Client: The target is hydrogenase maturation factor HypA from Campylobacter: MHELSIVQNLVSLCEKNAAKENAKEISKIEIKVGRLSGVEPHYLQSAFDVYKAGTICENAELVINLQGIVIECLECGFGGELNENDFTCPKCKSQNLKVTDGEDMYLMRLEMK

The starting minibinder is: NNVRVIRKLDKNGEPVRIVIMVEKFTDEEARKDPAKLARNLVARTERLGASKEMLELGYELIEDRLAAFPVTEKQAKTFEEVFEKLKELIAAN

Modelled complex:
């Protein structure tokens, strides 16, 4: 289970950003998690709630926004989000797709004081 | 890499900073060197104190990583040292 290593990296990024702003604590963290990342939001939240103790994030709220799989169809040029559990172009049903979002995780917003 | 910072005051007049960014993060460092993740968890646990639950989660995470990846002989030796350390910490709590 890799959620704890992800949380360790996330808290490190929060600390780096807080240092740049001379902030004393993080109050809110907003992240985007792609459905293809292999990360379960529930497990990620649980790992964060355990790890945050004694860090600058101890009192922080973690907000996890799920990002669906976004593709560009190489056959018909459709750009958009895939239907759930359907890895074919919503317009032409081609499997010749390029994934443009939904593979990775991003730190999107921090609130700090 | 566009980072925006919004600075304002809360209800009590205290400074609040909102940083808006798009910063990718991964577990890639842990995939390349799982022993480093384990050492960091142990070091954090010793420095800050830890529940038995945190130590047990750490042990399971390292065991899962060893099962998931081929490792070098040096990495295998490092994992053995970390496993023994975690067992000692778990037994102490």
């Amino acid at each position: 289970m890799h959620e704890l290593s992800i949380v360790q990296n996330l808290v490190s990024l929060c600390e780096k950003n807080a240092a740049k702003e001379n902030a004393k604590e993080i109050s809110k963290i907003e992240i985007k998690v792609g459905r293809l990342s292999g990360v379960e939001p529930h497990y990620l939240q649980s790992a964060f709630d355990v790890y945050k103790a004694g860090t600058i994030c101890e009192n922080a709220e973690l907000v996890i926004n799920l990002q669906g799989i976004v593709i560009e169809c190489l056959e018909c040029g459709f750009g958009g989000e895939l239907n759930e559990n359907d890895f074919t172009c919503p317009k032409c049903k081609s499997q010749n797709l390029k994934v443009t979002d939904g593979e990775d995780m991003y730190l999107m917003r921090l609130e700090m004081k | 890499n566009n980072v925006r910072v919004i600075r304002k005051l809360d209800k009590n007049g205290e400074p609040v900073r909102i940083v808006i960014m798009v910063e990718k993060f991964t577990d890639e460092e842990a995939r390349k060197d799982p022993a480093k993740l384990a050492r960091n968890l142990v070091a954090r646990t010793e420095r800050l104190g830890a529940s038995k639950e945190m130590l047990e989660l750490g042990y399971e995470l390292i065991e899962d990583r060893l099962a998931a990846f081929p490792v070098t002989e040096k990495q295998a030796k490092t994992f053995e040292e970390v496993f023994e350390k975690l067992k000692e910490l778990i037994a102490a709590n």

Consultant: All structures and outcomes here are computed predictions, unconfirmed by experiment.

Client: If the binder carried Leu57Trp, would it bind more strongly?

Consultant: No, predicted binding stays about the same, so the swap is dropped. Leu57, in helix 3, has no steady target contact. Tryptophan reaches the target's Leu4, Ser46, Ala47 and Val50, but the added contact brings no clear benefit.

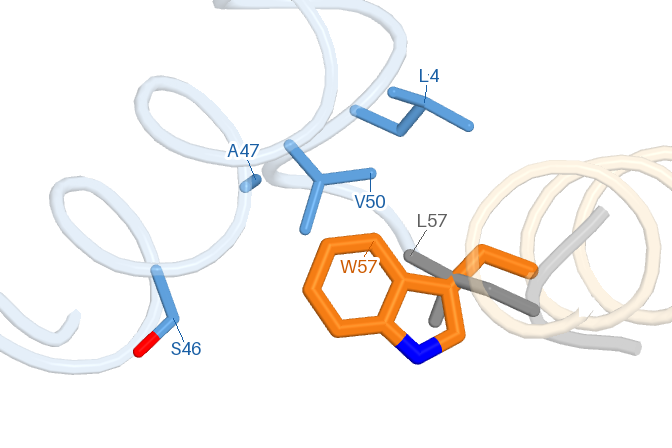
Leu57Trp, with the old side chain gray, the new one orange, and target Leu4, Ser46, Ala47 and Val50 blue. The close-ups each come from a single predicted structure, whose polar contacts are dashed; the discussion ignores those that don't recur across predictions.

Client: Is Thr45Leu enhancing, neutral or detrimental for affinity?

Consultant: Strongly enhancing, by prediction, and this variant becomes the parent sequence. Thr45, in helix 2, lacks a steady contact, while leucine grazes target Val50 and Ala53. Binder Leu37, Leu41 and Leu48 also gain contacts, so a nonpolar residue here may help seat the whole helix.

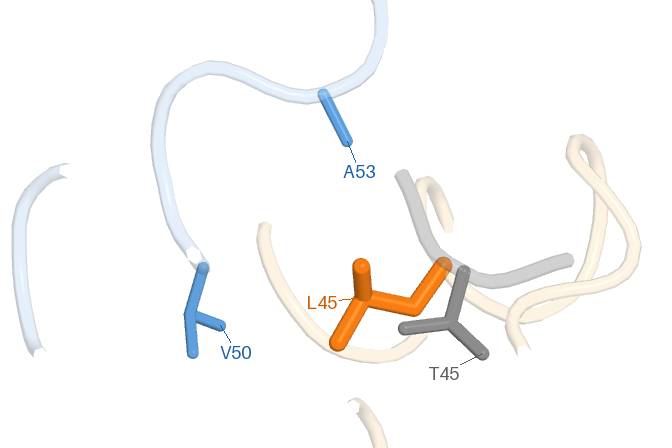
Thr45Leu near target Val50 and Ala53, with the old binder overlaid on the new pose.

Client: Does Arg44Gly outperform the parent sequence?

Consultant: No, it is predicted to underperform. Arg44, in helix 2, hydrogen-bonds to the backbone of target Tyr51 and Ala53. Glycine has no side chain to make those bonds and only brushes target Ala53 and Gly54.

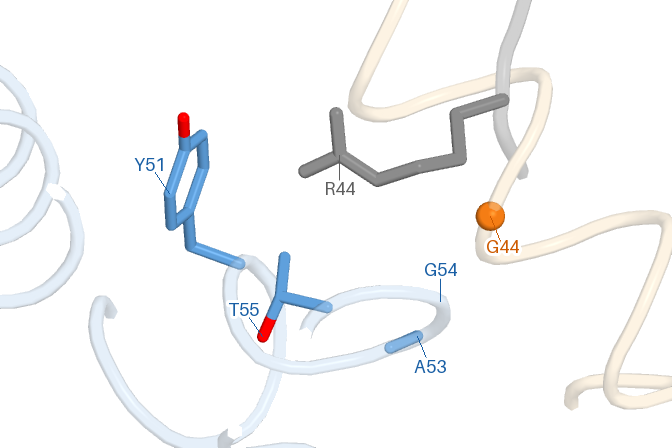
Arg44Gly with target Tyr51, Ala53, Gly54 and Thr55.

Client: Should I expect Ile18Met to boost binding?

Consultant: No, expect little change, so Ile18 stays. From strand 2 it rests against target Arg109. Methionine also reaches target Glu111, which gains a salt bridge with binder Lys8, without evident advantage.

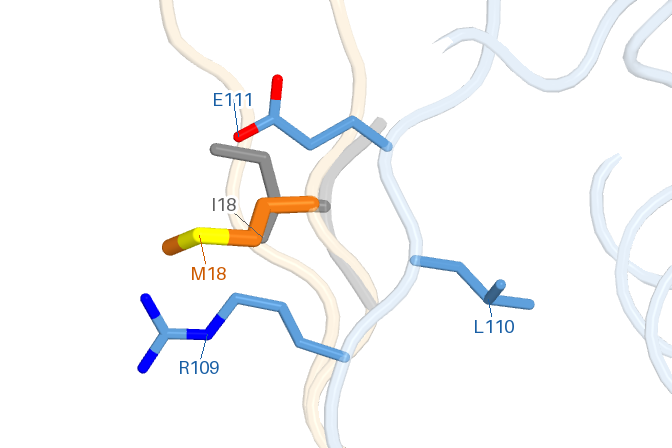
Ile18Met beside target Arg109, Leu110 and Glu111.

Client: Is Gly58Trp likely to hurt the interaction?

Consultant: Yes, the prediction is that it hurts. Gly58, in helix 3, just reaches target Val50. Tryptophan presses against target Leu4, Ala47 and Val50, but binder Arg17, Leu37 and Leu41 lose contacts. The large ring probably crowds the interface.

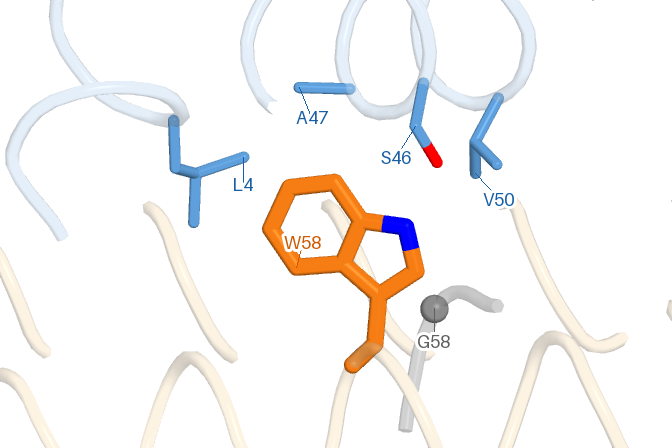
Gly58Trp with target Leu4, Ser46, Ala47 and Val50.

Client: I need a binder at least as good as the parent sequence. Does Met21Ser clear that bar?

Consultant: No, its predicted binding falls short. Met21, in a loop, lies against target Asn17, Leu107, Met108 and Leu110. Serine keeps only the backbone hydrogen bond to Met108, and seems too small and polar for this largely hydrophobic patch.

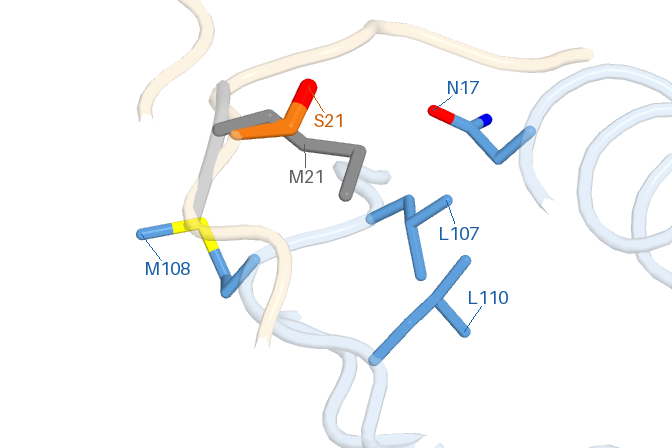
Met21Ser with target Asn17, Leu107, Met108 and Leu110.

Client: Would Thr26Tyr make binding stronger?

Consultant: No, modelled binding weakens instead. Thr26, in the same loop, hydrogen-bonds through its backbone to target Asn9. Tyrosine trades that for a bond to target His2 and contact with His2, Ile6 and Met105. Binder Asp27 loses its hold on His2 and Ile6, suggesting that the ring displaces its neighbour.

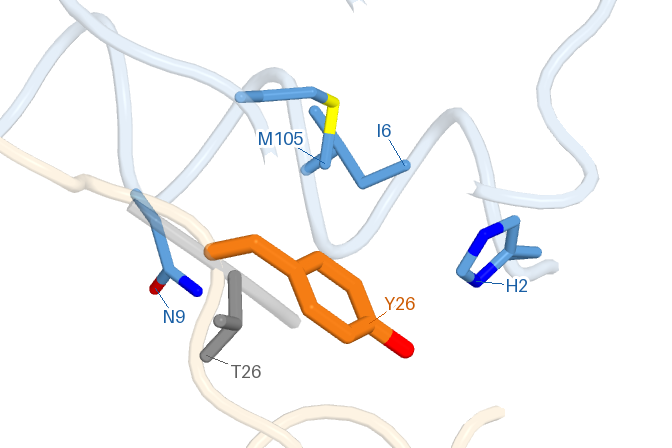
Thr26Tyr among target His2, Ile6, Asn9 and Met105.

Client: How would you classify Arg44Tyr: enhancing, neutral or detrimental?

Consultant: Detrimental to predicted affinity. Arginine's bonds to the target backbone disappear, and the binder shifts, with tyrosine against target Arg35. Binder Leu37 leaves target Met1, Leu4 and Ser5. Together with the glycine variant, this suggests that Arg44 anchors the helix through hydrogen bonds that bulk cannot replace.

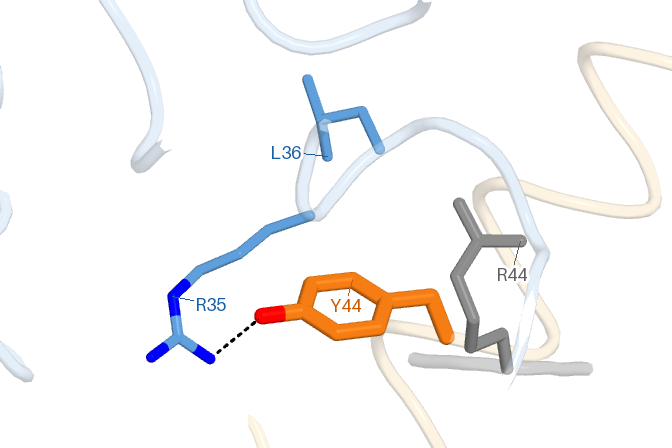
Arg44Tyr near target Arg35 and Leu36, with the old binder overlaid on the new pose.

Client: Is it fair to say Val19Gln beats the parent sequence?

Consultant: No, it does worse in the predictions. Val19, in strand 2, pairs with the backbone of target Leu110 and touches Met112. Glutamine keeps both and bonds to target Asn17, which binder Met21 stops touching. The new bond may not repay the cost of partly burying a polar amide.

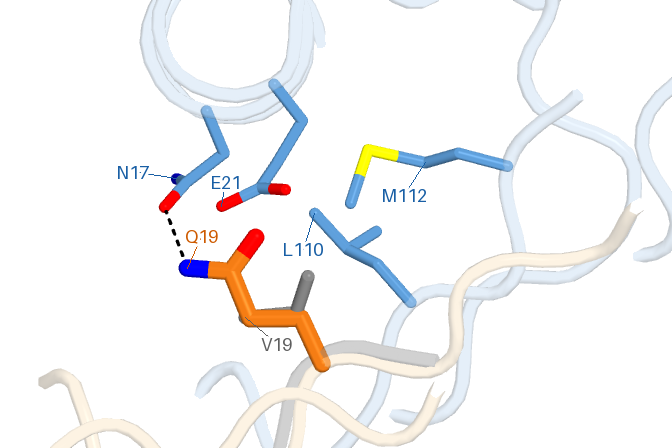
Val19Gln with target Asn17, Glu21, Leu110 and Met112.

Client: Can I expect a boost from Ala30Leu?

Consultant: No, expect a decline. Ala30, in helix 1, sits against target Ser5. Leucine loses that contact and only skims target Asn9, so the close fit probably needs a small side chain.

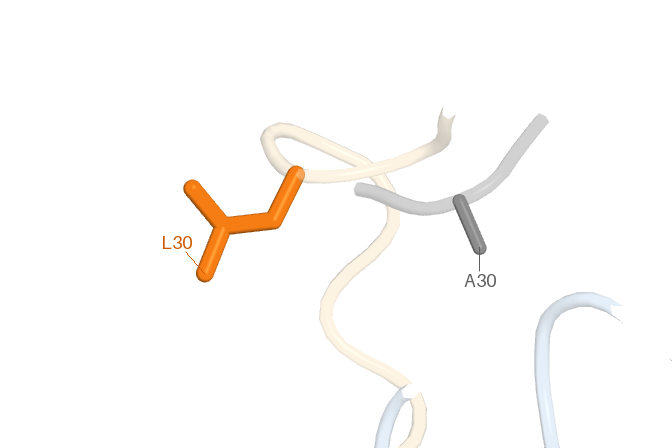
Ala30Leu, with the old binder overlaid on the new pose and no target residue close enough to draw.

Client: Is Gly58Ala likely to harm binding?

Consultant: No, it is predicted to help greatly, and it joins the parent sequence. Like glycine, alanine only grazes target Val50, while binder Asp64 gains a backbone bond with target Met1 but nears the like-charged Glu3. These contacts hardly explain so large a gain. Alanine may steady helix 3 without tryptophan's crowding.

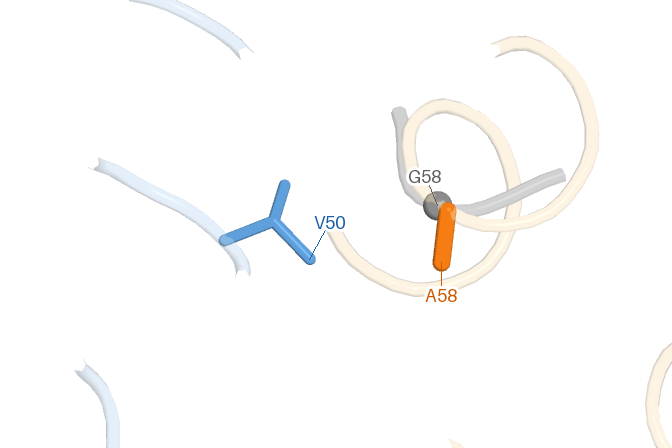
Gly58Ala beside target Val50.

Client: Does Arg65Leu at least match the parent sequence?

Consultant: Yes, it surpasses it in predicted binding and is carried forward. Arg65, in helix 3, touches target His2 and forms a salt bridge with Glu3, whereas leucine merely brushes target His2 and Ser5. The benefit may be indirect: binder Asp27 loses contacts, but Phe25 gains target Asn9, and binder Glu29 gains target Gln8 and Ser12.

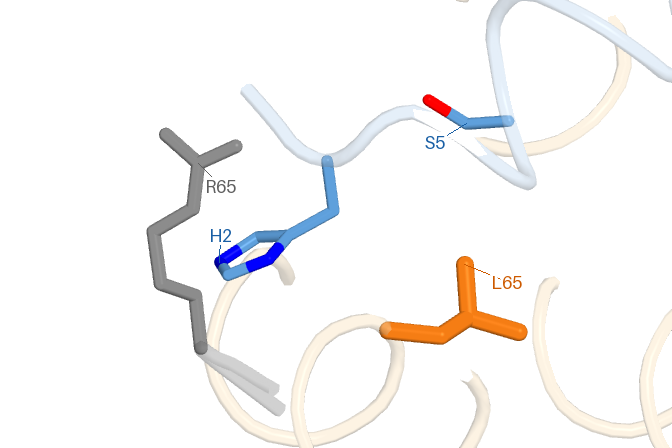
Arg65Leu near target His2 and Ser5, with the old binder overlaid on the new pose.

Client: With Glu23Ile, would the binder hold more tightly?

Consultant: No, its hold is predicted to weaken. Isoleucine keeps this loop residue's contact with target Leu13 and backbone bond with Leu107, but loses the hydrogen bond to target Asn17. Binder Phe25 and Glu29 also give up their newly gained contacts, which may contribute.

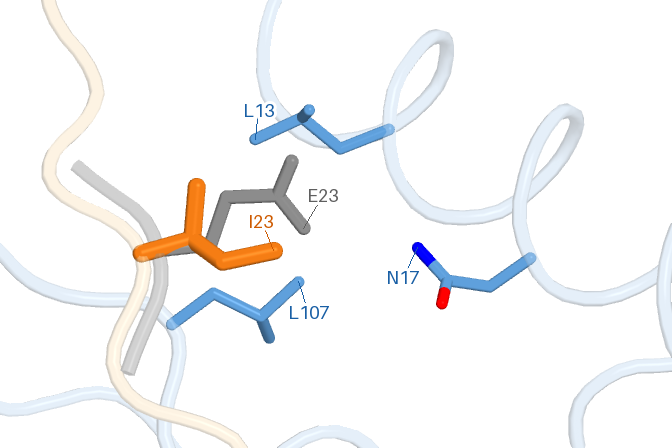
Glu23Ile with target Leu13, Asn17 and Leu107.

Client: Is Glu23Phe enhancing, neutral or detrimental?

Consultant: Neutral, as modelled, so Glu23 stays. Phenylalanine retains the backbone bond with target Leu107 while losing both Leu13 and Asn17. Losing the Asn17 bond alone is therefore unlikely to explain isoleucine's decline.

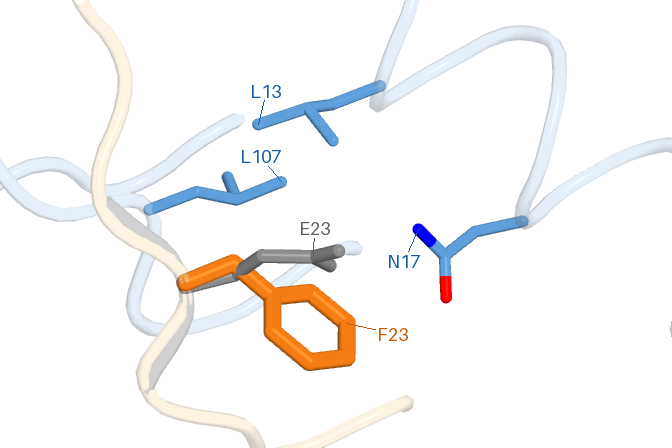
Glu23Phe with target Leu13, Asn17 and Leu107.

Client: Does Leu61Asn outperform the parent sequence?

Consultant: No, computed binding is weaker. Leu61, in helix 3, nestles against target Leu4, Ala47 and Val50. Asparagine gains a hydrogen bond to target Ser46 but loses Val50, and its amide probably suits this nonpolar patch poorly.

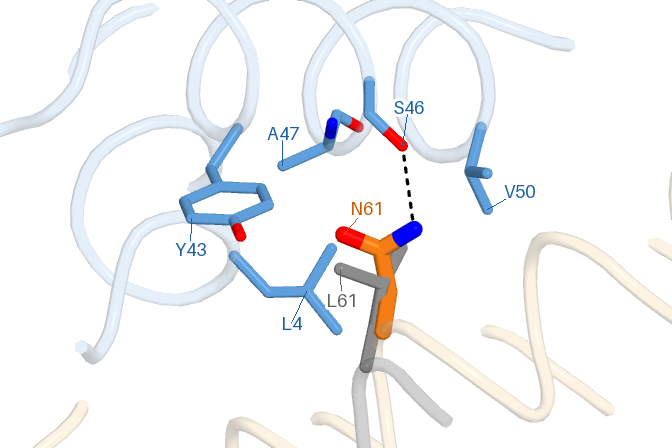
Leu61Asn with target Leu4, Tyr43, Ser46, Ala47 and Val50.

Client: Should I expect Glu23Asn to improve binding?

Consultant: No, expect no real change, and the parent sequence stands. Like phenylalanine, asparagine keeps the backbone bond with target Leu107 and loses Leu13 and Asn17. With such different side chains tolerated, isoleucine's trouble may be its branching next to the backbone.

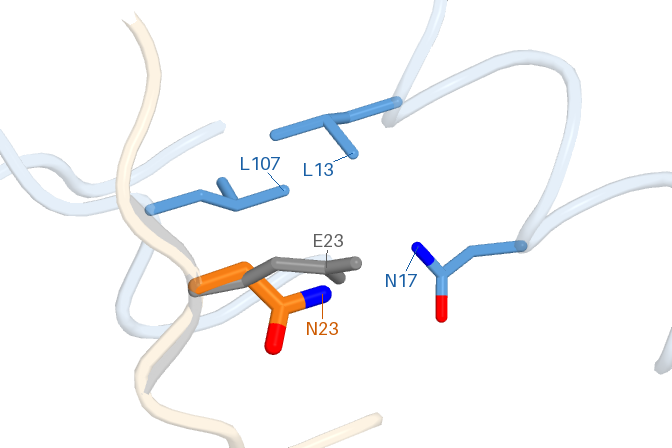
Glu23Asn with target Leu13, Asn17 and Leu107.

Client: Which variant is best overall?

Consultant: Thr45Leu+Gly58Ala+Arg65Leu, predicted to bind far better than the start: NNVRVIRKLDKNGEPVRIVIMVEKFTDEEARKDPAKLARNLVARLERLGASKEMLELAYELIEDLLAAFPVTEKQAKTFEEVFEKLKELIAAN

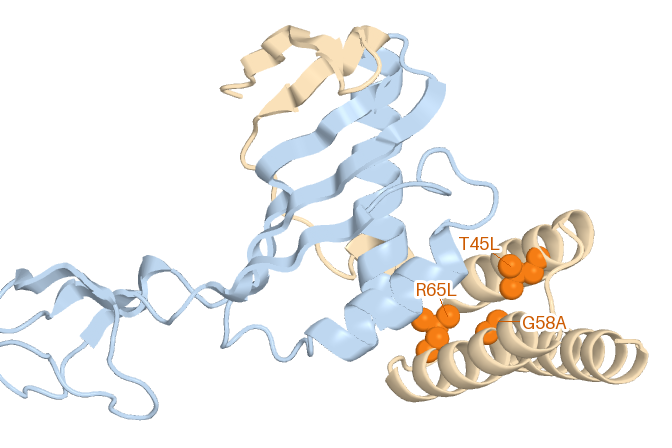
The final complex, with the target pale blue, the binder pale orange and the side chains that differ from the start as orange spheres.

Client: What does this target want from a binder?

Consultant: The predictions favor two contact regions. In one, binder residues 17, 19, 21, 23 and 25 make backbone hydrogen bonds along the target strand from Met105 to Met112. Nonpolar Val19 and Met21 are preferred over the polar replacements tried, and Phe25 lies in a broad, mostly hydrophobic patch, though no swap tests it.

In the other, binder helices 2 and 3 cover the target surface around Leu4, Val50 and Tyr51. Here the predictions favor arginine at binder position 44 to bond with the target backbone, leucine at 45 and 61, and a small alanine at 58, with leucine over arginine at 65.

They argue against bulky swaps at binder positions 26, 30 and 58, isoleucine at 23, and trading nonpolar side chains at 19, 21 or 61 for polar ones, even when a new hydrogen bond forms.